The target is the type VI secretion system protein ImpM from Xanthomonadales.

Target sequence: MFAASVVGEFGFFGKIPALGDFVTRSLPRDQVGLADEWMQHGLFTLRSISETWLDSYLVAPVWQFILPAGIWSPAPLCGALMPSVDRVGRYFPVIAFAPIGIDPMAEAAMLWRRMSRLAQVLPSVLHQQLDAETTLGLLQDPHINDAEDWRRILSLDDFNAYGDKSIWWSERTQYSPLREINHRGKPDADLFLRLFGH

Starting antibody Fv, numbered sequentially along each chain: VH: EVQLVESGGGLVQPGGSLRLSCAASGFTSIRVYIHWVRQAPGKGLEWVASILRALILLSYADSVKGRFTISADTSKNTAYLQMNSLRAEDTAVYYCARQQISYYSGDRRGLDYWGQGTLVTVSS VL: DIQMTQSPSSLSASVGDRVTITCRASQSIYNSLAWYQQKPGKAPKLLIYSASTLQSGVPSRFSGSRSGTDFTLTISSLQPEDFATYYCQQYYDLPLTFGQGTKVEIK

Predicted complex (target, then binder):
């Protein structure tokens, strides 16, 4: 039974190749504003310091993350973020996140399995050119058993939902090593550069 | 020095399958699309499918969605077109072609290199 | 789908002639247009991209221009090697679409 759900409902924001403009689904407007401001500033900074910024941006992995309470939301947030592009070739990431509604009796393994599933399905917006409604449907599917192979992230042993440290991690890809990153305070341009700039 | 070489064409019956390969050499840039473009005998050019390798961004013409699958193997610098449920109207020379993306602006350019083509004939 | 209407479908010309081929897009594609040359039995060869940018290695007698959704390929002085079929192609939006082609023949 997941009456309170370990994770709330996912929504997403950013660019997807099926659409020619920014898209938002099922996220609070103020949280979208914070994510947008961060990613716009991060992209601006990356382009300002690198003439070949696309070479690093395009190969950035799917990043998973947990933000503590008080950063973008009164509740802690969990999510995933990846490089994306719109229908007409304008590059901007896509981010999906949800509040963490951890019941004291809920298990951390369920959070991990849900986040792993999120990271597995988010790339489908590119691989299958999903429209916004199909994307939302996949992100909100409560089926969590597909992510039986999950990995313990050592940085998360020290996570404090009411602290100031967010945790970001990725899996190995053909272009990127497996990485774990800690960040204090609100996401800023330095964090963005570490995620997309290498 | 840039080369694209198609292979895998041939004669196949309707409902059959073929896998085309597009072996690339002379470039390793991740900022490229690989397109499959086909040309039926005596006809014009028709776009079929595309992949942007870095993002694994896959695109298909409506006429082939659900039947064709584009993929890539970065270690072999090769793109593939898996063609299933082939129909007579799929008979064509299949070209693979490269489209570069500008390193800073992200603007797409034309299809600057093409392979020689591989003939696919779908006939009873 | 963005339709590319190319004209004429064929033309006859002599060496030295100025040749103009036009292509109209069914909607705005900005400068996302390319021109290709194709000779029988060969793959297409890129001549022009971004409406007016000459591809490296292409002779300067080839040029492209845009006025709104109308695009023009011009060959200022036709050479013997220029007898071929020419295609315009938009790459603004999917599906990528080509004009029907213009066959340039010896008069």
């Amino acid at each position: 039974m997941f009456a309170a759900s370990v994770v709330g409902e996912f929504g997403f924001f950013g660019k997807i190749p099926a659409l020619g403009d920014f898209v938002t689904r099922s996220l609070p407007r103020d949280q979208v504003g914070l994510a947008d401001e961060w990613m716009q500033h991060g992209l601006f900074t990356l382009r300002s310091i690198s003439e070949t910024w696309l070479d690093s941006y395009l190969v950035a992995p799917v990043w998973q993350f947990i933000l503590p309470a008080g950063i973008w939301s009164p509740a802690p947030l969990c999510g995933a973020l990846m490089p994306s592009v719109d229908r007409v070739g304008r590059y901007f990431p896509v981010i999906a996140f949800a509040p963490i509604g951890i019941d004291p009796m809920a298990e951390a393994a369920m959070l991990w399995r849900r986040m792993s599933r999120l990271a597995q399905v988010l790339p489908s917006v590119l691989h299958q050119q999903l429209d916004a409604e199909t994307t939302l449907g996949l992100l909100q599917d409560p089926h969590i058993n597909d992510a039986e192979d999950w990995r313990r992230i050592l940085s998360l042993d020290d996570f404090n939902a009411y602290g100031d440290k967010s945790i970001w991690w990725s899996e190995r890809t053909q272009y990127s090593p497996l990485r774990e990153i800690n960040h204090r305070g609100k996401p800023d341009a330095d964090l963005f550069l570490r995620l997309f700039g290498h | 020095e840039v080369q694209l070489v198609e292979s895998g064409g041939g004669l196949v019956q309707p409902g059959g399958s073929l896998r085309l390969s597009c072996a690339a050499s002379g470039f390793t840039s991740i900022r490229v699309y690989i397109h499959w473009v086909r040309q039926a005998p005596g006809k014009g050019l028709e776009w079929v499918a595309s992949i942007l390798r870095a993002l694994i961004l896959l695109s298909y013409a409506d006429s082939v969605k659900g039947r064709f699958t584009i993929s890539a193997d970065t270690s072999k610098n090769t793109a593939y077109l898996q063609m299933n449920s082939l129909r007579a109207e799929d008979t064509a020379v299949y070209y693979c072609a490269r489209q570069q993306i500008s390193y800073y602006s992200g603007d797409r350019r034309g299809l600057d290199y093409w392979g020689q083509g591989t003939l696919v004939t779908v006939s009873s | 789908d963005i339709q590319m209407t190319q004209s004429p479908s064929s033309l006859s010309a002599s060496v030295g002639d100025r040749v103009t081929i036009t292509c109209r897009a069914s909607q705005s594609i900005y400068n996302s247009l390319a021109w290709y040359q194709q000779k029988p039995g060969k793959a297409p060869k890129l001549l022009i991209y971004s409406a007016s940018t000459l591809q490296s290695g292409v002779p300067s007698r080839f040029s492209g221009s845009r006025s709104g959704t109308d695009f023009t390929l011009t060959i200022s002085s036709l050479q013997p090697e220029d007898f071929a079929t020419y295609y315009c192609q938009q790459y603004y939006d999917l599906p990528l679409t080509f004009g029907q082609g213009t066959k340039v023949e010896i008069k």

All structures here are computed, and every outcome is a prediction judged at the modelled interface, not a measurement.

What does VH L55V + L58I + Y104R do to the starting design, our initial reference?

It ranks far worse. In the reference, VH Leu55 packs against target Leu58, Pro83 and Leu126, VH Leu58 makes backbone hydrogen bonds to target Leu126 and Gln129, and VH Tyr104 lies against target Arg47, Glu51 and Trp53. The mutant has no reliable pose, so the responsible replacement cannot be identified.

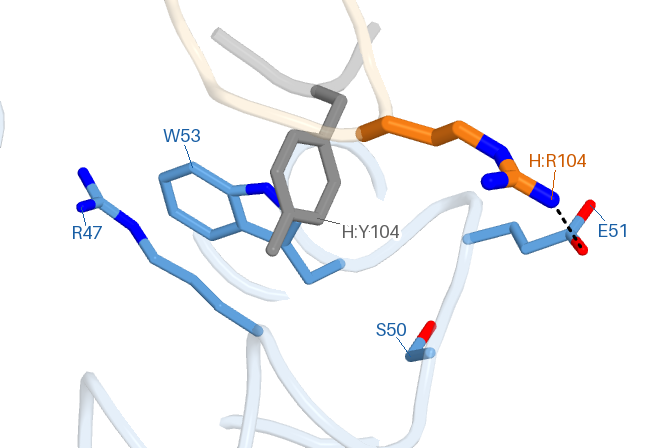
VH Y104R near target Arg47, Glu51 and Trp53, with the old side chain gray, the new one orange and target residues blue. Only one of the repeated predictions is pictured each time, with dashes for its possible hydrogen bonds; the text counts only contacts that most of the models share.

How does VH Y104R + VL Y30D fare?

The modelled interaction gets much weaker. VH Arg104 forms a salt bridge with target Glu51, but gives up the tyrosine's hydrogen bond to target Arg47 and its packing against Arg47 and Trp53. The charge pair may be poor compensation for the ring. VL position 30 has no consistent target contact before or after.

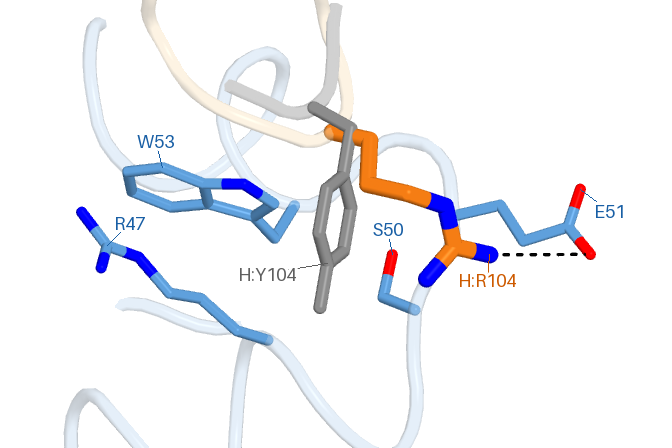
VH Y104R beside target Arg47, Glu51 and Trp53.

What about VH I30V + Y104R?

This pair is expected to reduce affinity. The shorter VH Val30 still touches target Val59 but trades target Leu58 for Asp55. VH Arg104 retains only a salt bridge to target Glu51. Lost packing at either site could explain the result.

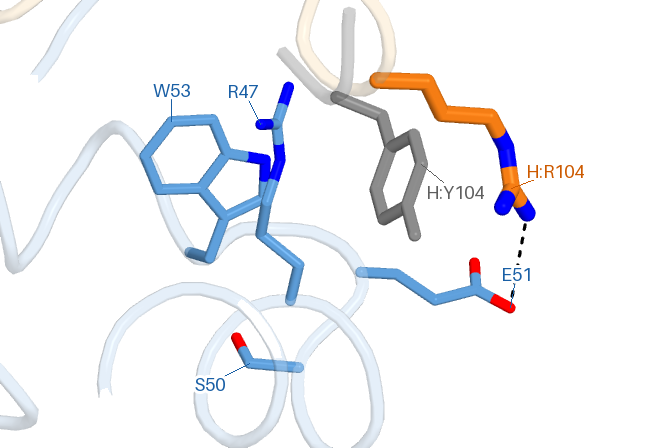
VH Y104R with target Arg47, Ser50, Glu51 and Trp53.

What happens with VH R53T + Y103S + Y104R?

The mutant ranks better and becomes the reference. VH Tyr103 packed against target Glu51 and Thr52; serine keeps the Thr52 contact and adds hydrogen bonds to Glu51 and Trp53. VH Arg104 keeps just its backbone bond to target Trp53, while VH Ile101 gains packing against target Leu54. VH position 53 only grazes target Tyr175 either way. A smaller residue at 103 may let CDR-H3 settle closer, though no replacement can be credited alone.

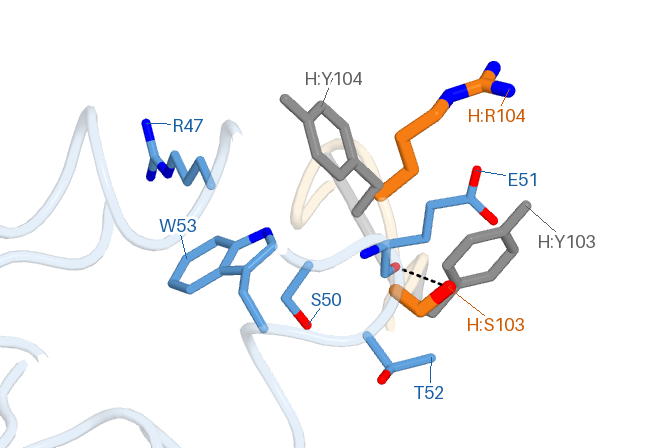
VH Y103S + Y104R near target Arg47, Glu51, Thr52 and Trp53.

How does the complex respond to VH T53K + L55F + S103F?

These replacements are predicted to destabilize it greatly, and no dependable pose emerges. All three add bulk. Phenylalanine might crowd the site of VH Leu55 among target Leu58, Pro83 and Leu126, and it cannot supply the hydroxyl of VH Ser103 near target Glu51.

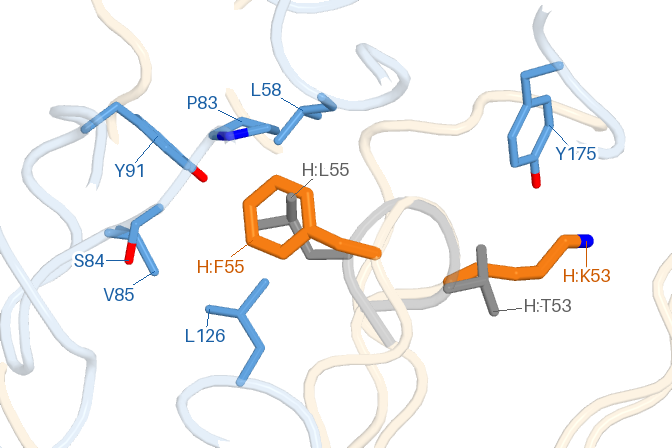
VH T53K + L55F with target Leu58, Pro83, Leu126 and Tyr175.

What is the effect of VH I56G + VL D93T?

It is expected to enhance affinity, and both replacements join the reference. VH Ile56 packed against target His127; glycine instead forms a backbone hydrogen bond with it, perhaps because it allows a turn that isoleucine resists. VH Leu55 also gains contact with target Val85. VL Thr93 gives up the aspartate's salt bridge to target Arg87, so that charge pair appears dispensable.

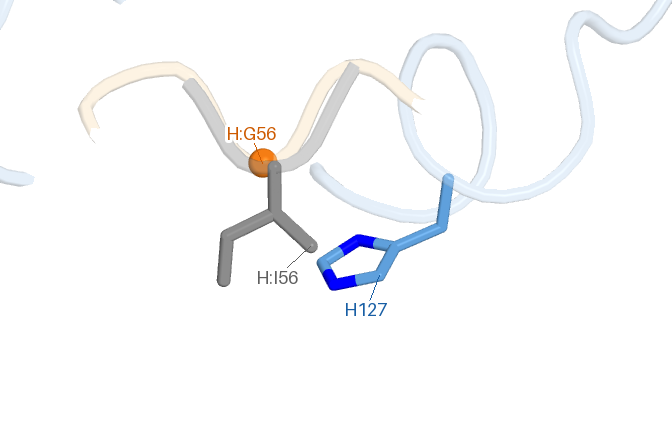
VH I56G next to target His127.

Where does VH S102D + VL S32G rank?

It ranks about level with the reference, which stays. VH position 102 only brushes target Leu54 as serine or aspartate, and VL position 32 has no lasting contact in either form. Both probably lie too far out to matter much.

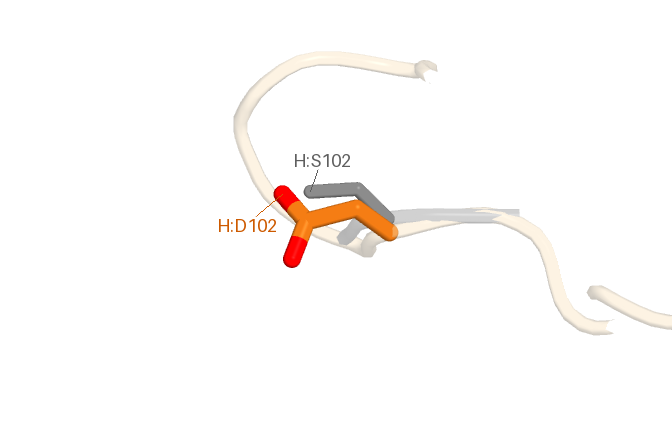
VH S102D, with no target residue near enough to be drawn.

What follows from VH L57G + VL T93I?

This is expected to hurt badly. VH Leu57 packed against target Pro17, Leu126 and Gln129, whereas glycine hardly reaches Leu126. The neighbouring backbone bonds from VH Gly56 to target His127 and VH Leu58 to target Gln129 also disappear, suggesting that Leu57 anchors CDR-H2. New packing of VL Ile93 against target Arg87 and Val88 apparently cannot make up for this.

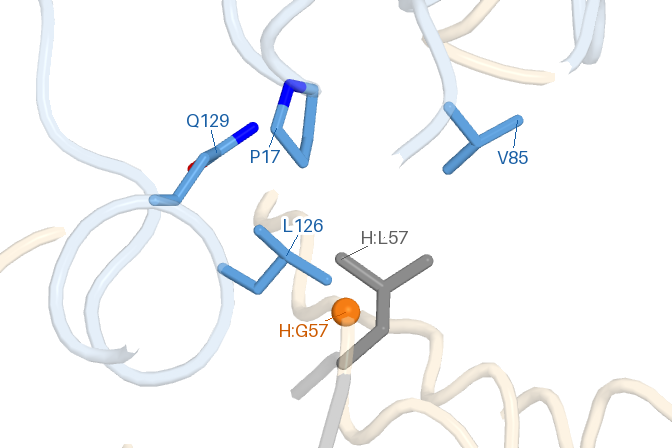
VH L57G among target Pro17, Val85, Leu126 and Gln129.

How does VH L55W + S103M + G106E compare?

The modelled interaction is far weaker, with no trustworthy pose to inspect. Tryptophan may be too large for the hydrophobic site of VH Leu55. Methionine also removes the VH Ser103 hydroxyl that bonded to the backbone of target Glu51, and glutamate adds bulk and charge where VH Gly106 skirted target Leu54, Gly89 and Tyr91.

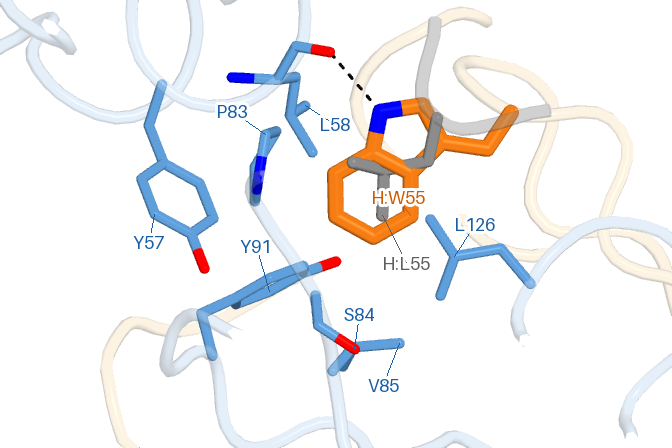
VH L55W among target Leu58, Pro83, Val85 and Leu126.

What comes of VH Q100E + S105D + VL P95V?

The trio is predicted to stabilize the complex and is carried forward. VH Asp105 comes just within reach of target Arg47, while the other two positions make no regular contact before or after. The gains lie elsewhere: VH Gly106 and VL Leu94 form backbone hydrogen bonds to target Tyr91 and Arg87 respectively, and VH Leu57 packs against target Val85. VH Arg104 loses its bond to target Trp53. The benefit may come indirectly, through loop shape.

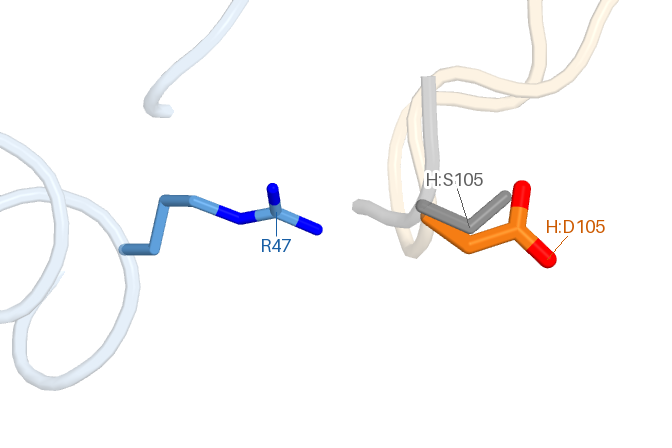
VH S105D near target Arg47.

What does VH T53L + S102A + VL L94T change?

It ranks worse. VL Thr94 keeps the backbone bond to target Arg87 but loses the leucine's packing there. The two VH positions remain marginal, near target Tyr175 and Leu54. The VH Leu57 contact with target Val85 and the VH Gly106 bond to target Tyr91 both go, so VL Leu94 may help support this region.

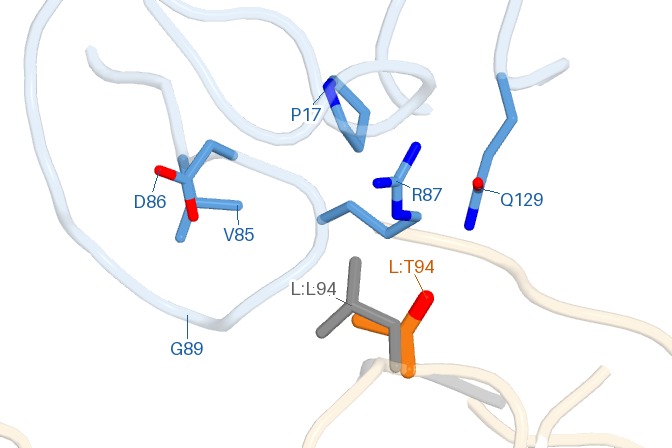
VL L94T near target Val85, Asp86 and Arg87.

How does VH T53W + L55R + L58S turn out?

Affinity is expected to fall. VH Arg55 hydrogen-bonds to the backbone of target Leu58 and Ala60 but no longer packs against Leu126. VH Ser58 loses the leucine's packing on target His127 and its backbone bond to Leu126, and VH Gly56 loses its bond to His127. VH Trp53 still only skims target Tyr175. Polar side chains seem poor substitutes for these leucines.

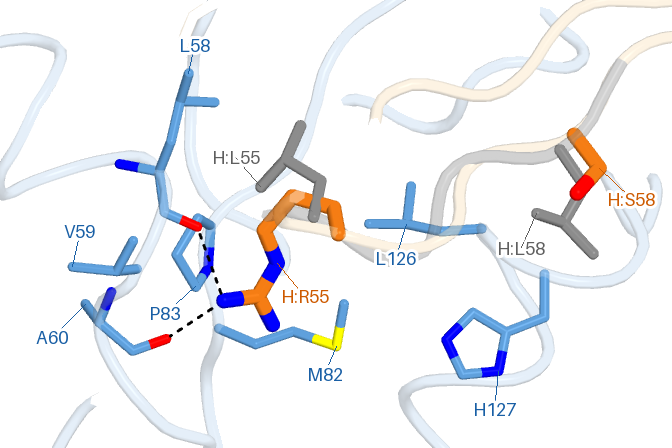
VH L55R + L58S with target Leu58, Ala60, Pro83, Leu126 and His127.

What is the outcome of VH I30V + D105T?

Predicted affinity is essentially unchanged, and the reference stands. VH Val30 preserves the isoleucine's packing against target Leu58 and Val59 and adds Asp55. VH Thr105 makes a backbone bond to target Arg47, which aspartate scarcely touched. Valine thus looks tolerable at 30, hinting that Y104R was the costlier half of their earlier pairing.

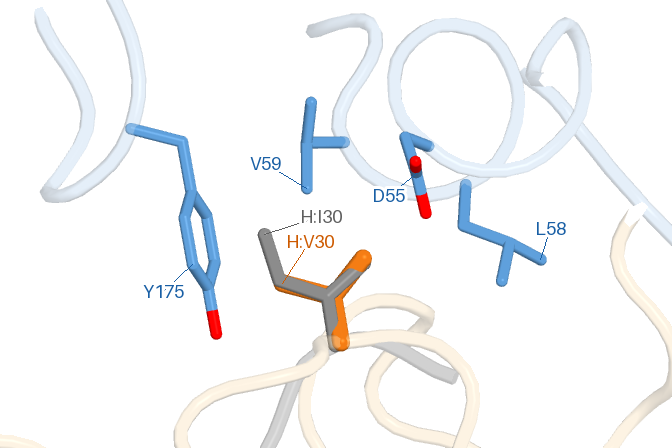
VH I30V beside target Asp55, Leu58 and Val59.

And VH T53E + S103R + D105T?

The modelled interaction is about as strong as before, so the reference is kept. VH Glu53 hydrogen-bonds to target Gln174 and Tyr175, where threonine had little contact. VH Arg103 packs against target Glu51, which serine now only grazes, and VH position 105 stays at the fringe of target Arg47. The added contacts bring no clear gain, possibly because exposed polar groups bond equally well with water.

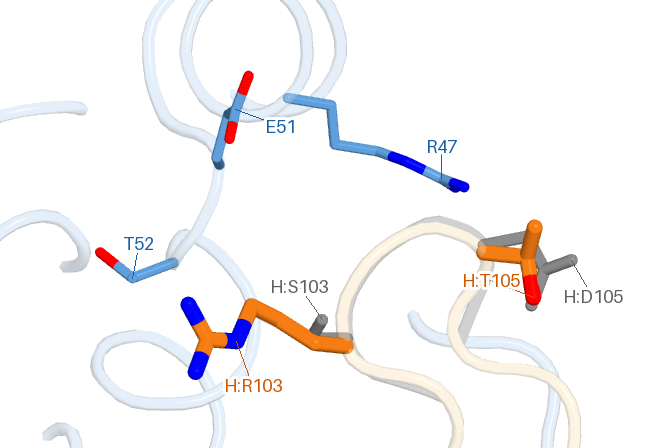
VH S103R + D105T near target Arg47, Glu51 and Thr52.

What does VH L52P + L55F + L58W do?

It is predicted to destabilize the complex severely. VH Phe55 keeps the leucine's partners and adds target Ser84 and Val85, but VH Trp58 loses the backbone bond to target Leu126. VH Pro52 loses a faint contact with target Leu58, and VH Gly106 no longer bonds to target Tyr91. Proline and the bulky rings may distort CDR-H2 despite the wider packing.

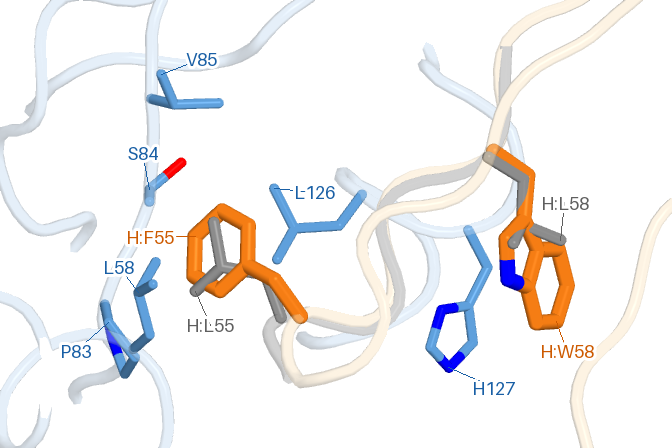
VH L55F + L58W with target Leu58, Pro83, Val85, Leu126 and His127.

The best design overall carries VH R53T + I56G + Q100E + Y103S + Y104R + S105D and VL D93T + P95V. It ranks far better than the start, and its interface is predicted with confidence.

Final sequence: VH: EVQLVESGGGLVQPGGSLRLSCAASGFTSIRVYIHWVRQAPGKGLEWVASILTALGLLSYADSVKGRFTISADTSKNTAYLQMNSLRAEDTAVYYCARQEISSRDGDRRGLDYWGQGTLVTVSS VL: DIQMTQSPSSLSASVGDRVTITCRASQSIYNSLAWYQQKPGKAPKLLIYSASTLQSGVPSRFSGSRSGTDFTLTISSLQPEDFATYYCQQYYTLVLTFGQGTKVEIK

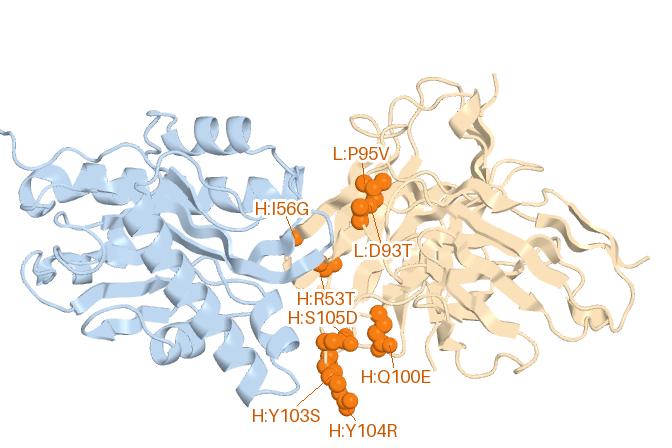
The final complex, with the target pale blue, the binder pale orange and side chains that differ from the start as orange spheres.

The predictions favor a binder built around CDR-H2, with leucines at VH 55, 57 and 58 covering target Pro17, Leu58, Pro83, Val85, Leu126 and His127. Glycine suits VH 56, and the loop's backbone should bond to target Leu126, His127 and Gln129. Alongside, a branched hydrophobic residue at VH 30 meets target Leu58 and Val59, VH Arg31 pairs with target Asp55, and VH Ile101 packs against target Leu54. VL Tyr92 and Leu94 provide packing at target Val88 and Arg87, while VH Gly106 and Arg108 hydrogen-bond to target Tyr91 and Val88.

The models argue against shrinking, enlarging or adding polarity to those CDR-H2 leucines: every mutant that altered one ranks worse, although each carried other replacements too. Peripheral VH positions 102 and 105 appear more forgiving. Extra salt bridges or hydrogen bonds at the rim do not reliably help, so the predictions favor preserving hydrophobic fit and close backbone pairing first.